# Binding a BadM/Rrf2 family regulator with a minibinder

How can a small helical protein grip a surface that mixes charged side chains, exposed backbone and nonpolar patches? Covering the nonpolar parts is favorable, but every polar group buried along with them gives up water and needs a replacement partner. This is the problem posed by our target, a BadM/Rrf2 family transcriptional regulator from Candidatus Coatesbacteria.

Target sequence, which may be a single domain: MHVSTRSEYGCRAMLELARNHGRGRLSADEISNRQEIPERYLEQILLSLRRAGFIHSRRGPGGGYTLVRQPEEVNVADVIRTLDGHLAPVACASETAYQACTREDTCGLRWLWQTVRQDLASRLESTTFADLLKRETG

Starting binder, 91 residues long: GEEELREELRELGEEYVELYREVLEIMKEVDPDSVPYFLSNSFFHEEIKEFLRNEPENINLKEMIQIVRLLIEDLEYYREIFEEMEREANQ

The two are predicted to dock like this:
């Protein structure tokens, strides 16, 4: 999967908050320890997510973070778009997609790579954090 | 020891600063609308530059090395995307 490390860790943070939804707040330290993300790196991700309206935060004793919405209402694509500014089928890694077709004899491959990019975007848009929780075995 | 960690962070910090500059230059050409977002999310940029200038004694070297490695990975990811956009723009 070709998303940034920032987006990967952002999705890990969102998954912890989804798991804890309805059970109080998680601190950055708790998320950092559970997902093995350097705490200071995680804090800038949480700031971006808060600014985008995905999470609430509170300071002080008993403080921390919670989801704004239900885990069923937050898809993975929206989180990636927030953190990277680019979740696009055309912003492909060269390993998984081919550049624009420049001649008619390569149009079949261009169609395939465009279709793969569209399928990736559709999968991420249709996958919620509740769906991710259902797939956990532990 | 500590001096080995300082050498590592110095090398990574220099790599980061040059890659940051390179990515920003390409972004200005191929996706200028992303520039304000990129700049507003450069949370560690000034701290890394300060380390390269002054090498303060009270820095958590191991933690900063980890962070700089992650930042470099993200910048390399963005460079790949913008280079692809640049190639398509030149068709």
């Amino acid at each position: 999967m070709h998303v940034s490390t920032r987006s990967e860790y952002g999705c890990r943070a969102m998954l912890e908050l989804a798991r804890n939804h309805g059970r109080g707040r998680l601190s950055a330290d708790e998320i950092s320890n559970r997902q093995e993300i350097p705490e200071r790196y995680l804090e800038q991700i949480l700031l971006s997510l808060r600014r985008a309206g995905f999470i609430h935060s509170r300071r002080g004793p008993g403080g921390g973070y919670t989801l704004v919405r239900q885990p069923e209402e937050v898809n993975v694509a929206d989180v990636i778009r927030t953190l990277d500014g680019h979740l696009a089928p055309v912003a492909c890694a060269s390993e998984t997609a081919y550049q624009a077709c420049t001649r008619e004899d390569t149009c079949g491959l261009r169609w395939l790579w465009q279709t793969v990019r569209q399928d990736l975007a559709s999968r991420l848009e249709s996958t919620t954090f509740a769906d991710l929780l259902k797939r956990e075995t532990g | 020891g500590e001096e080995e960690l300082r050498e590592e962070l110095r090398e990574l910090g220099e790599e980061y600063v040059e890659l940051y500059r390179e990515v920003l230059e390409i972004m200005k050409e191929v996706d200028p609308d992303s520039v304000p977002y990129f700049l507003s999310n450069s949370f560690f940029h000034e701290e890394i530059k300060e380390f390269l200038r002054n090498e303060p004694e009270n820095i958590n070297l191991k933690e900063m090395i980890q962070i700089v490695r992650l930042l470099i990975e993200d910048l390399e990811y963005y460079r790949e995307i913008f280079e692809e956009m640049e190639r398509e723009a030149n068709q």

All structures and binding outcomes here are predicted, and none is measured. Each mutant is made from the working design, meaning the best so far, and is compared with it. Target residues are always labelled as such, and all others belong to the binder.

## Helix 4 and the target's N-terminus

We begin with F82→Y and E84→P, at helix 4 positions that have no steady contact with the target. The pair is predicted to be neutral and is not kept. Y82 reaches target L87, apparently to little net effect, while P84 finds no partner.

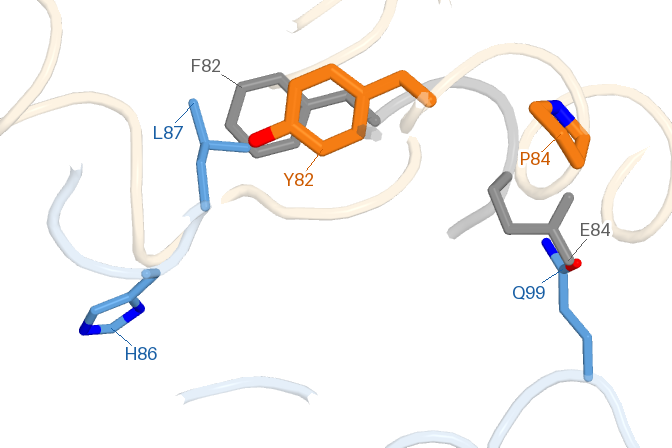
F82→Y and E84→P near target H86, L87 and Q99, with old side chains in gray, new ones in orange and target residues in blue. Only one of the repeated predictions is pictured each time, with dashes for its possible hydrogen bonds; the text counts only contacts that most of the models share.

The next mutant combines L71→K, E73→A, D74→F and Y77→F. L71 grazes target Y41, and E73 hydrogen-bonds to target T5. D74 bonds to target Y41 and the backbone of target T5 and R6, while Y77 lies along target H2, V3 and S4, bonding to the backbone of the first. Predicted affinity falls sharply, and no reliable pose emerges. Stripping away so many hydrogen-bonding groups is a likely cause, though no single substitution can be blamed.

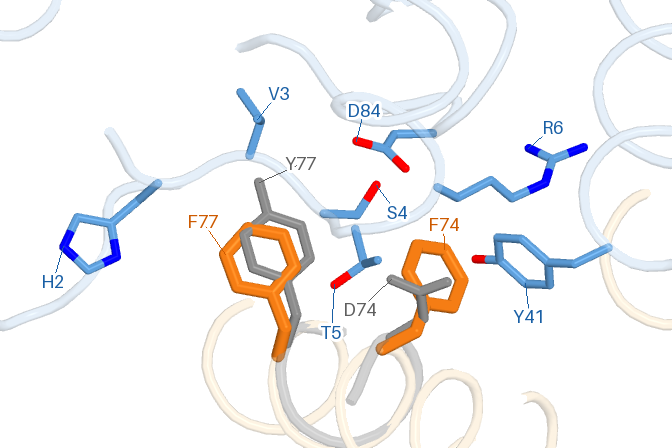
Y77→F and D74→F, overlaid on the earlier pose, beside target H2 through R6 and Y41.

## Helix 2 and the inner face of helix 4

S34→T alters a serine that hydrogen-bonds to target H86, and F43→H alters a loop residue resting on target Q44 and L47. This mutant ranks worse. The binder shifts, T34 only brushes target G85, and H43 keeps target Q44 but loses the leucine. Both the missing bond and the smaller, more polar ring may contribute.

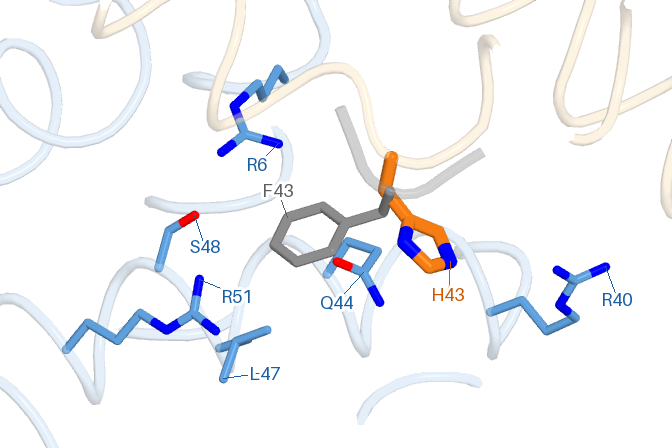
F43→H with target Q44, L47 and S48.

Now take I67→L with E84→Y. I67 sits against target Y41, whereas E84 has no steady partner. The mutant comes out behind in the prediction. L67 touches target R40 and Y41, and Y84 reaches target S94 and Y98, but the pose moves: F44 leaves target Y41, and hydrogen bonds from Y37 to target L83 and from N41 to target R6 disappear. The new contacts seem not to repay the disturbance of existing ones.

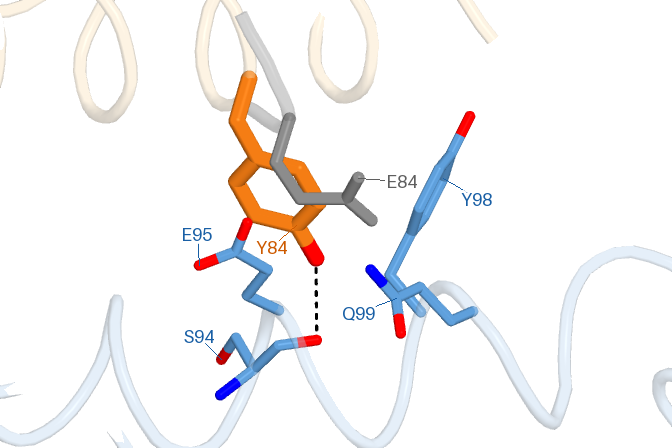
E84→Y beside target S94, E95, Y98 and Q99.

N41→I replaces a helix 2 asparagine that hydrogen-bonds to target R6 and S48, while E84→R reverses the charge of the unengaged glutamate. Predicted affinity is essentially unchanged, so the starting sequence remains the working design. I41 leans on target R6, and R84 just reaches target R117. Perhaps nonpolar contact roughly makes up for the lost bonds.

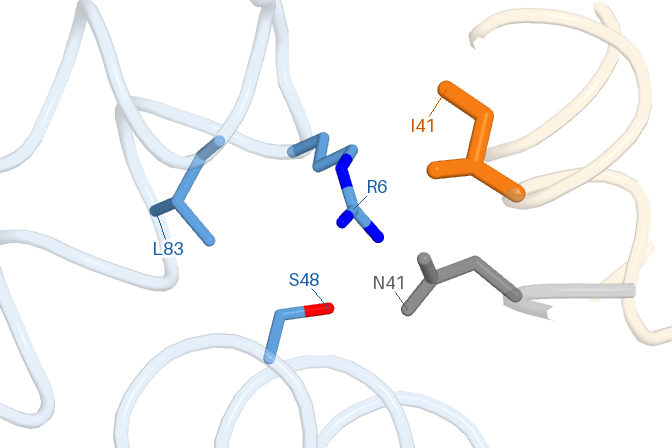
N41→I among target R6, S48 and L83.

I67→V shortens the side chain lying on target Y41, and Y78→F removes the hydroxyl bonded to target D84. Together they are expected to reduce affinity. V67 scarcely reaches target R40 and Y41, and F78 meets target D84 without a hydrogen bond. F44 also loses target Y41, and D74 its bond to the target T5 backbone, suggesting that small trims can loosen neighboring contacts.

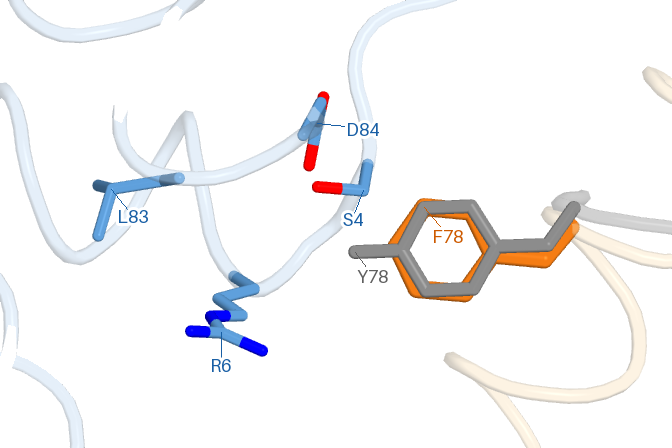
Y78→F near target S4, R6, L83 and D84.

## The loop and the surroundings of target R6

Consider F43→W with E80→A. F43 lies on target Q44 and L47, and E80, in helix 4, makes no lasting contact. The pair is predicted to be beneficial, and this mutant becomes the working design. W43 nestles against target R6, Y41, Q44 and I45. Nearby, D74 gains a salt bridge to target R6, and N41 now bonds to that arginine through its backbone. Since A80 touches nothing on the target, the broad indole ring is the likelier source of the gain, although the two substitutions are not separated here.

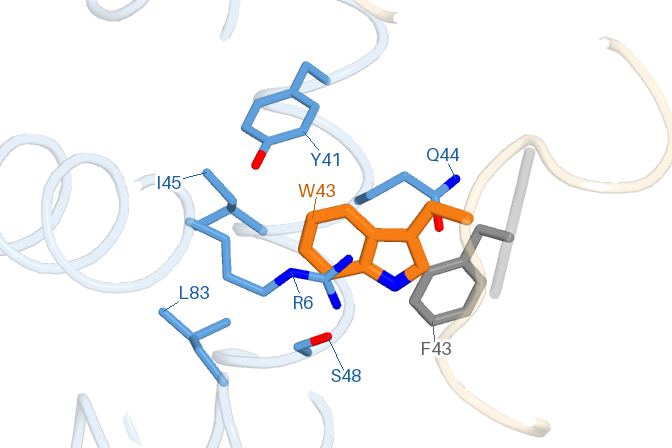
F43→W with target R6, Y41, Q44 and I45, the old binder overlaid on the new pose.

S34→A, F44→D, K49→E and Y78→R arrive together. In the working design, S34 touches target L87, F44 covers target R40, Y41 and Q44, K49 is unengaged, and Y78 bonds to target D84 while resting on target L87. The mutant ranks far worse. In a shifted pose, A34 and E49 lack steady partners, D44 hardly meets target Q44, and R78 lies close to target R6. Repulsion between the arginines and loss of the loop's phenyl ring are both plausible costs.

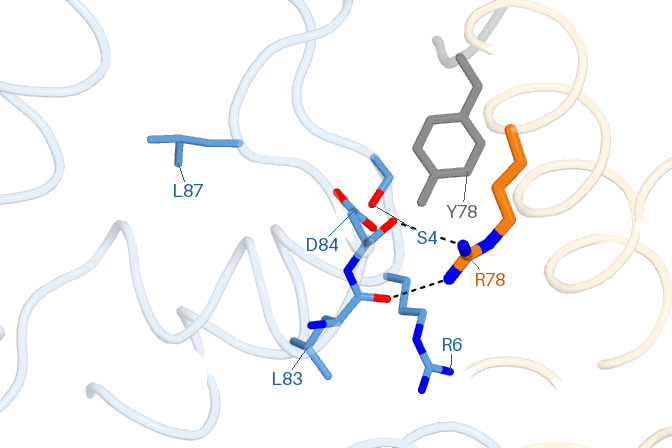
Y78→R with target R6, D84 and L87.

D74→L and Y78→F make helix 4 less polar. D74 holds the salt bridge to target R6 and bonds to target Y41 and the N-terminal backbone, while Y78 bonds to target D84. The result is predicted to be strongly deleterious, and the binder cannot be placed with confidence. Leucine is close to aspartate in shape, but would presumably leave the target's hydrogen-bond donors covered and unsatisfied.

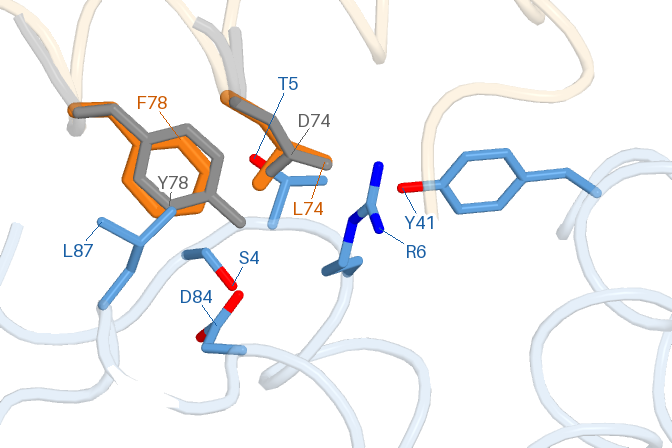
D74→L and Y78→F, superimposed on the earlier pose, near target T5, R6, Y41 and D84.

Another mutant carries E29→D, F44→L, L70→Q and Y77→H. E29, in helix 1, has no steady contact. F44 lies over target R40, Y41 and Q44, L70 against target Y9, P38 and Y41, and Y77 along the target's N-terminus. This combination comes out far behind in the prediction. With no trustworthy pose to inspect, we can only suspect that smaller or more polar side chains weaken several packing sites at once.

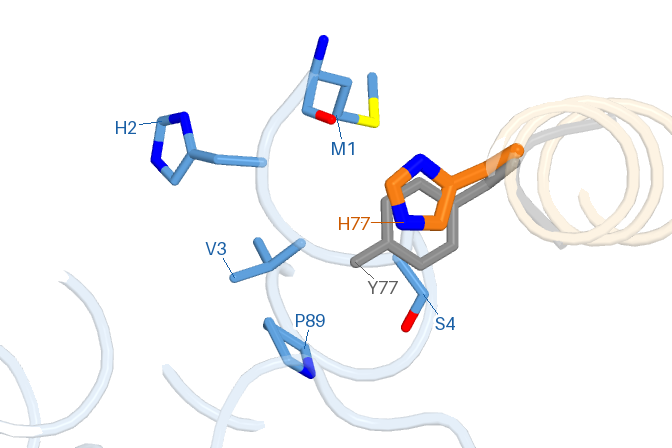
Y77→H, placed on the earlier pose, beside target M1 through S4 and P89.

Next come E29→T, D33→N, W43→M and F82→H. E29 is free of the target, D33 skims target H86, W43 fills the site between target R6, Y41, Q44 and I45, and F82 now contacts target L87. Predicted affinity falls steeply. The binder moves, M43 retains only target Q44, and the other new residues make no steady contact. A flexible methionine probably cannot stand in for the flat indole, though the loss at target L87 may matter too.

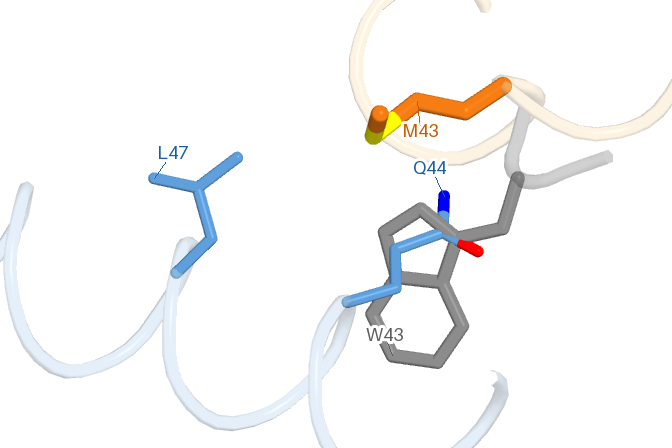
W43→M near target Q44 and L47, with the old binder superimposed on the new pose.

W43→F and F44→S change adjacent loop rings, which between them touch target R6, R40, Y41, Q44 and I45. The pair is expected to reduce affinity greatly. F43 contacts only target Q44, to which S44 forms a hydrogen bond, and N41 and D74 lose some of their hold on target T5 and R6. The new polar contact appears to be poor compensation for so much aromatic surface.

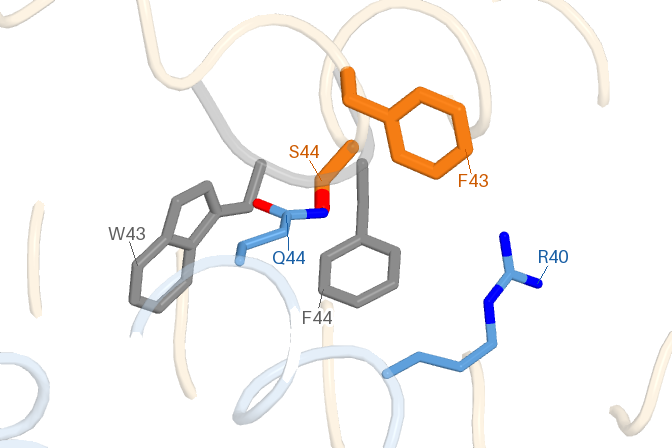
W43→F and F44→S beside target R40 and Q44, with the old binder set on the new pose.

## The flanks at target R40 and G85

F44→M, E63→Q, Y78→A and E84→K form the next mutant. F44 and E63 both lie against target R40, Y78 engages target D84 and L87, and E84 has no steady partner. It ranks much worse and yields no dependable pose. Weakening both flanks together could explain this, but the individual contributions are unknown.

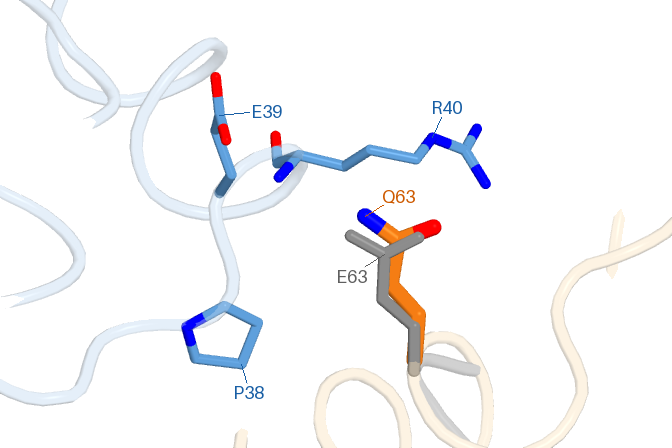
E63→Q, overlaid on the earlier pose, near target P38, E39 and R40.

Y37→W enlarges a ring that rests on target D84 and G85 and bonds to the target T82 backbone, while E63→L removes a charge beside target R40. Predicted affinity drops a long way, and the binding geometry becomes uncertain. Tryptophan may be too bulky here, or the arginine may need its acidic neighbor.

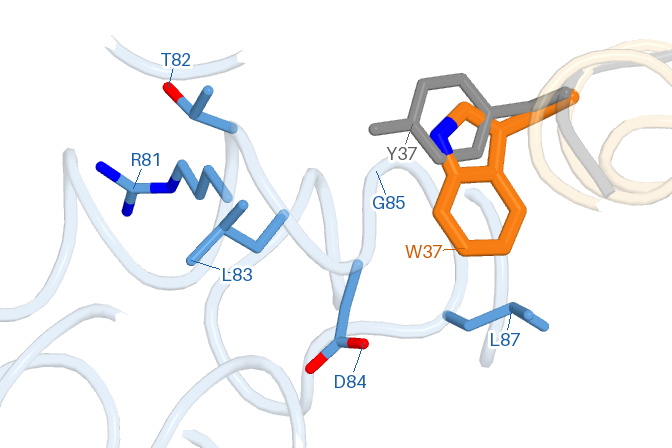
Y37→W, set on the earlier pose, along target R81 through G85.

D33→E lengthens a residue that grazes target H86, and W43→F restores the original ring in the site bordered by target R6, Y41, Q44 and I45. The mutant comes out behind in the prediction. E33 behaves much like D33, but F43 keeps only target Q44, and D74 loses its salt bridge to target R6. Because A80 is still present, this supports tryptophan as the source of the earlier gain. The setback is also smaller than when F44→S accompanies W43→F, which suggests that F44 has value of its own.

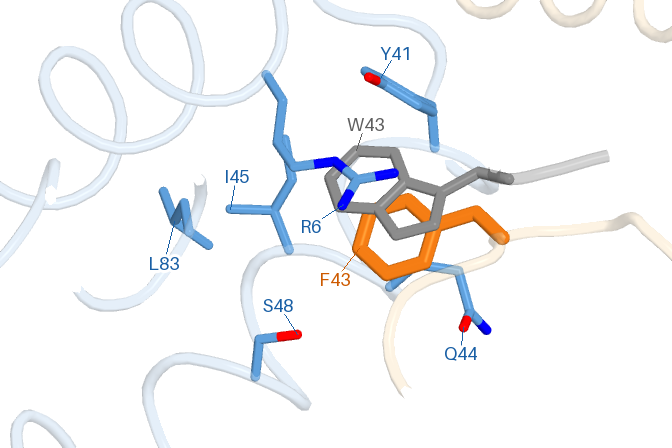
W43→F among target R6, Y41, Q44 and I45.

F44→A and E47→Y both alter partners of target R40: F44 lies against it and against target Y41 and Q44, while E47, in helix 3, forms a salt bridge with it. The substitutions are predicted to be severely deleterious, leaving no convincing pose. Losing the loop ring and the countercharge together probably leaves this arginine poorly matched.

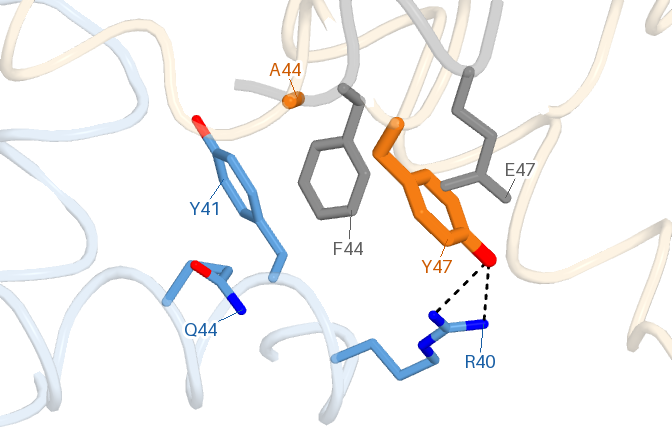
F44→A and E47→Y with target R40, Y41 and Q44.

## Around target L83, L87 and H2

Now combine Y37→F, I81→S, F82→L and E83→R. Y37 bonds to the target T82 backbone and covers target D84 and G85. I81 brushes target L87, F82 rests on it, and E83 is unengaged. Predicted affinity rises, and all four substitutions pass into the working design. F37 gives up the hydrogen bond but lies across target L83, D84 and G85. The other three keep much the same roles as their predecessors, and I67 loses contact with target Y41. A better-seated ring at position 37 is a reasonable guess, but the contacts do not settle the cause.

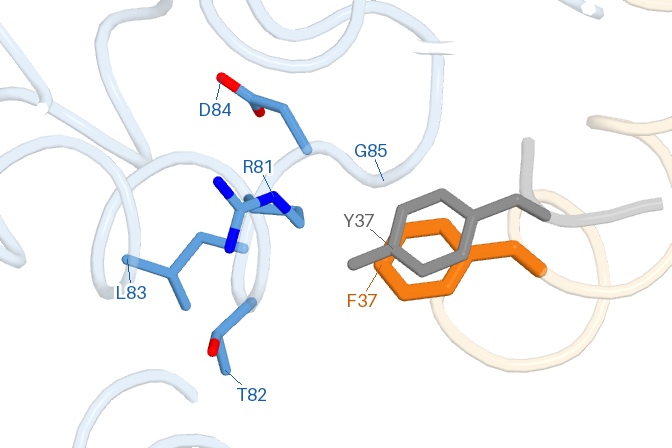
Y37→F beside target T82, L83, D84 and G85.

W43→N, Y77→F, M85→H and E88→W follow. W43 now reaches target L83 as well as its earlier partners, Y77 bonds to the target H2 backbone, M85 touches target L87, and E88 pairs with target R117. The mutant ranks far worse. N43 bonds to target Q44 but abandons the rest of the site, F77 keeps its packing without the hydrogen bond, H85 loses contact, and the salt bridge from D74 to target R6 breaks. W88 spreads over target R110, Q114 and R117, and N41 regains side-chain bonds to target R6 and S48, but these gains seem too small to compensate.

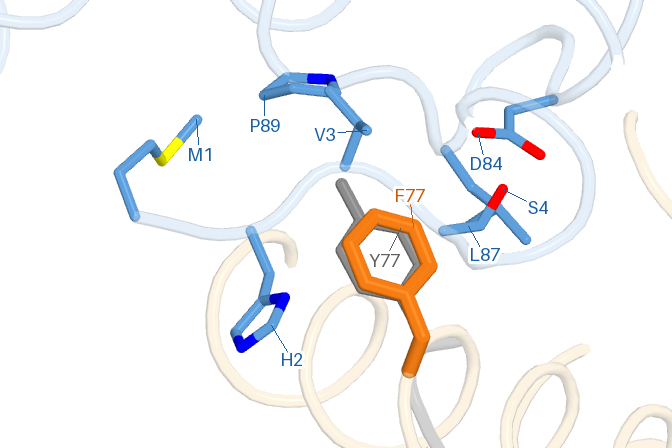
Y77→F alongside target H2, V3 and S4.

E63→D shortens an acid that both leans on target R40 and pairs with its charge, and Y77→R replaces the ring on target H2, V3 and S4. This pair is expected to reduce affinity. D63 preserves the salt bridge without the packing, while R77 bonds to target T5. As the pose shifts, E73 loses its bond to target T5 and D74 its salt bridge to target R6. The tyrosine may therefore help keep helix 4 in register.

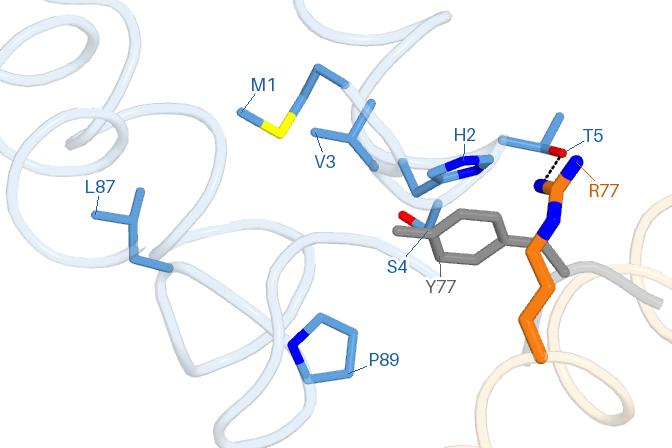
Y77→R near target H2, V3, S4 and T5.

## What this target wants from a binder

The best design overall carries Y37→F, F43→W, E80→A, I81→S, F82→L and E83→R. It ranks far better than the start, and its interface is predicted with confidence.

Final sequence: GEEELREELRELGEEYVELYREVLEIMKEVDPDSVPFFLSNSWFHEEIKEFLRNEPENINLKEMIQIVRLLIEDLEYYRASLREMEREANQ

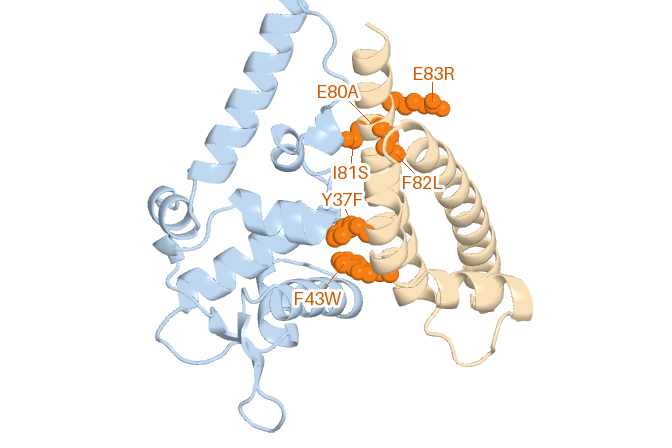
The whole final complex, with the target in pale blue, the binder in pale orange and side chains that differ from the start as orange spheres.

The predictions favor large aromatic side chains in the loop: tryptophan at 43, against target R6, Y41, Q44, I45 and L83, and phenylalanine at 44, over target R40, Y41 and Q44. Every mutant that shrinks either one ranks worse. Further nonpolar contact comes from L70 on target Y9, P38 and Y41, from F37 on target L83 through G85, and from L82 and M85 on target L87. Position 37 appears not to need a hydroxyl.

They also favor matched polar partners. D74 satisfies the charge and backbone of target R6 together with the hydroxyl of target Y41, and E73 bonds to target T5. Tyrosines at 77 and 78 supply both packing and hydrogen bonds, to the target H2 backbone and target D84 respectively. E47 and E63 pair with target R40, and E88 with target R117.

The predictions argue against a nonpolar residue at 74, a positive charge at 78 beside target R6, and replacing the tyrosine at 77 or 78. Extra peripheral contacts from positions 82, 84 or 88 bring no net predicted gain in the combinations tried. Since every mutant carries several substitutions, these preferences remain inferences, firmest where different mutants agree, as they do at positions 43 and 44.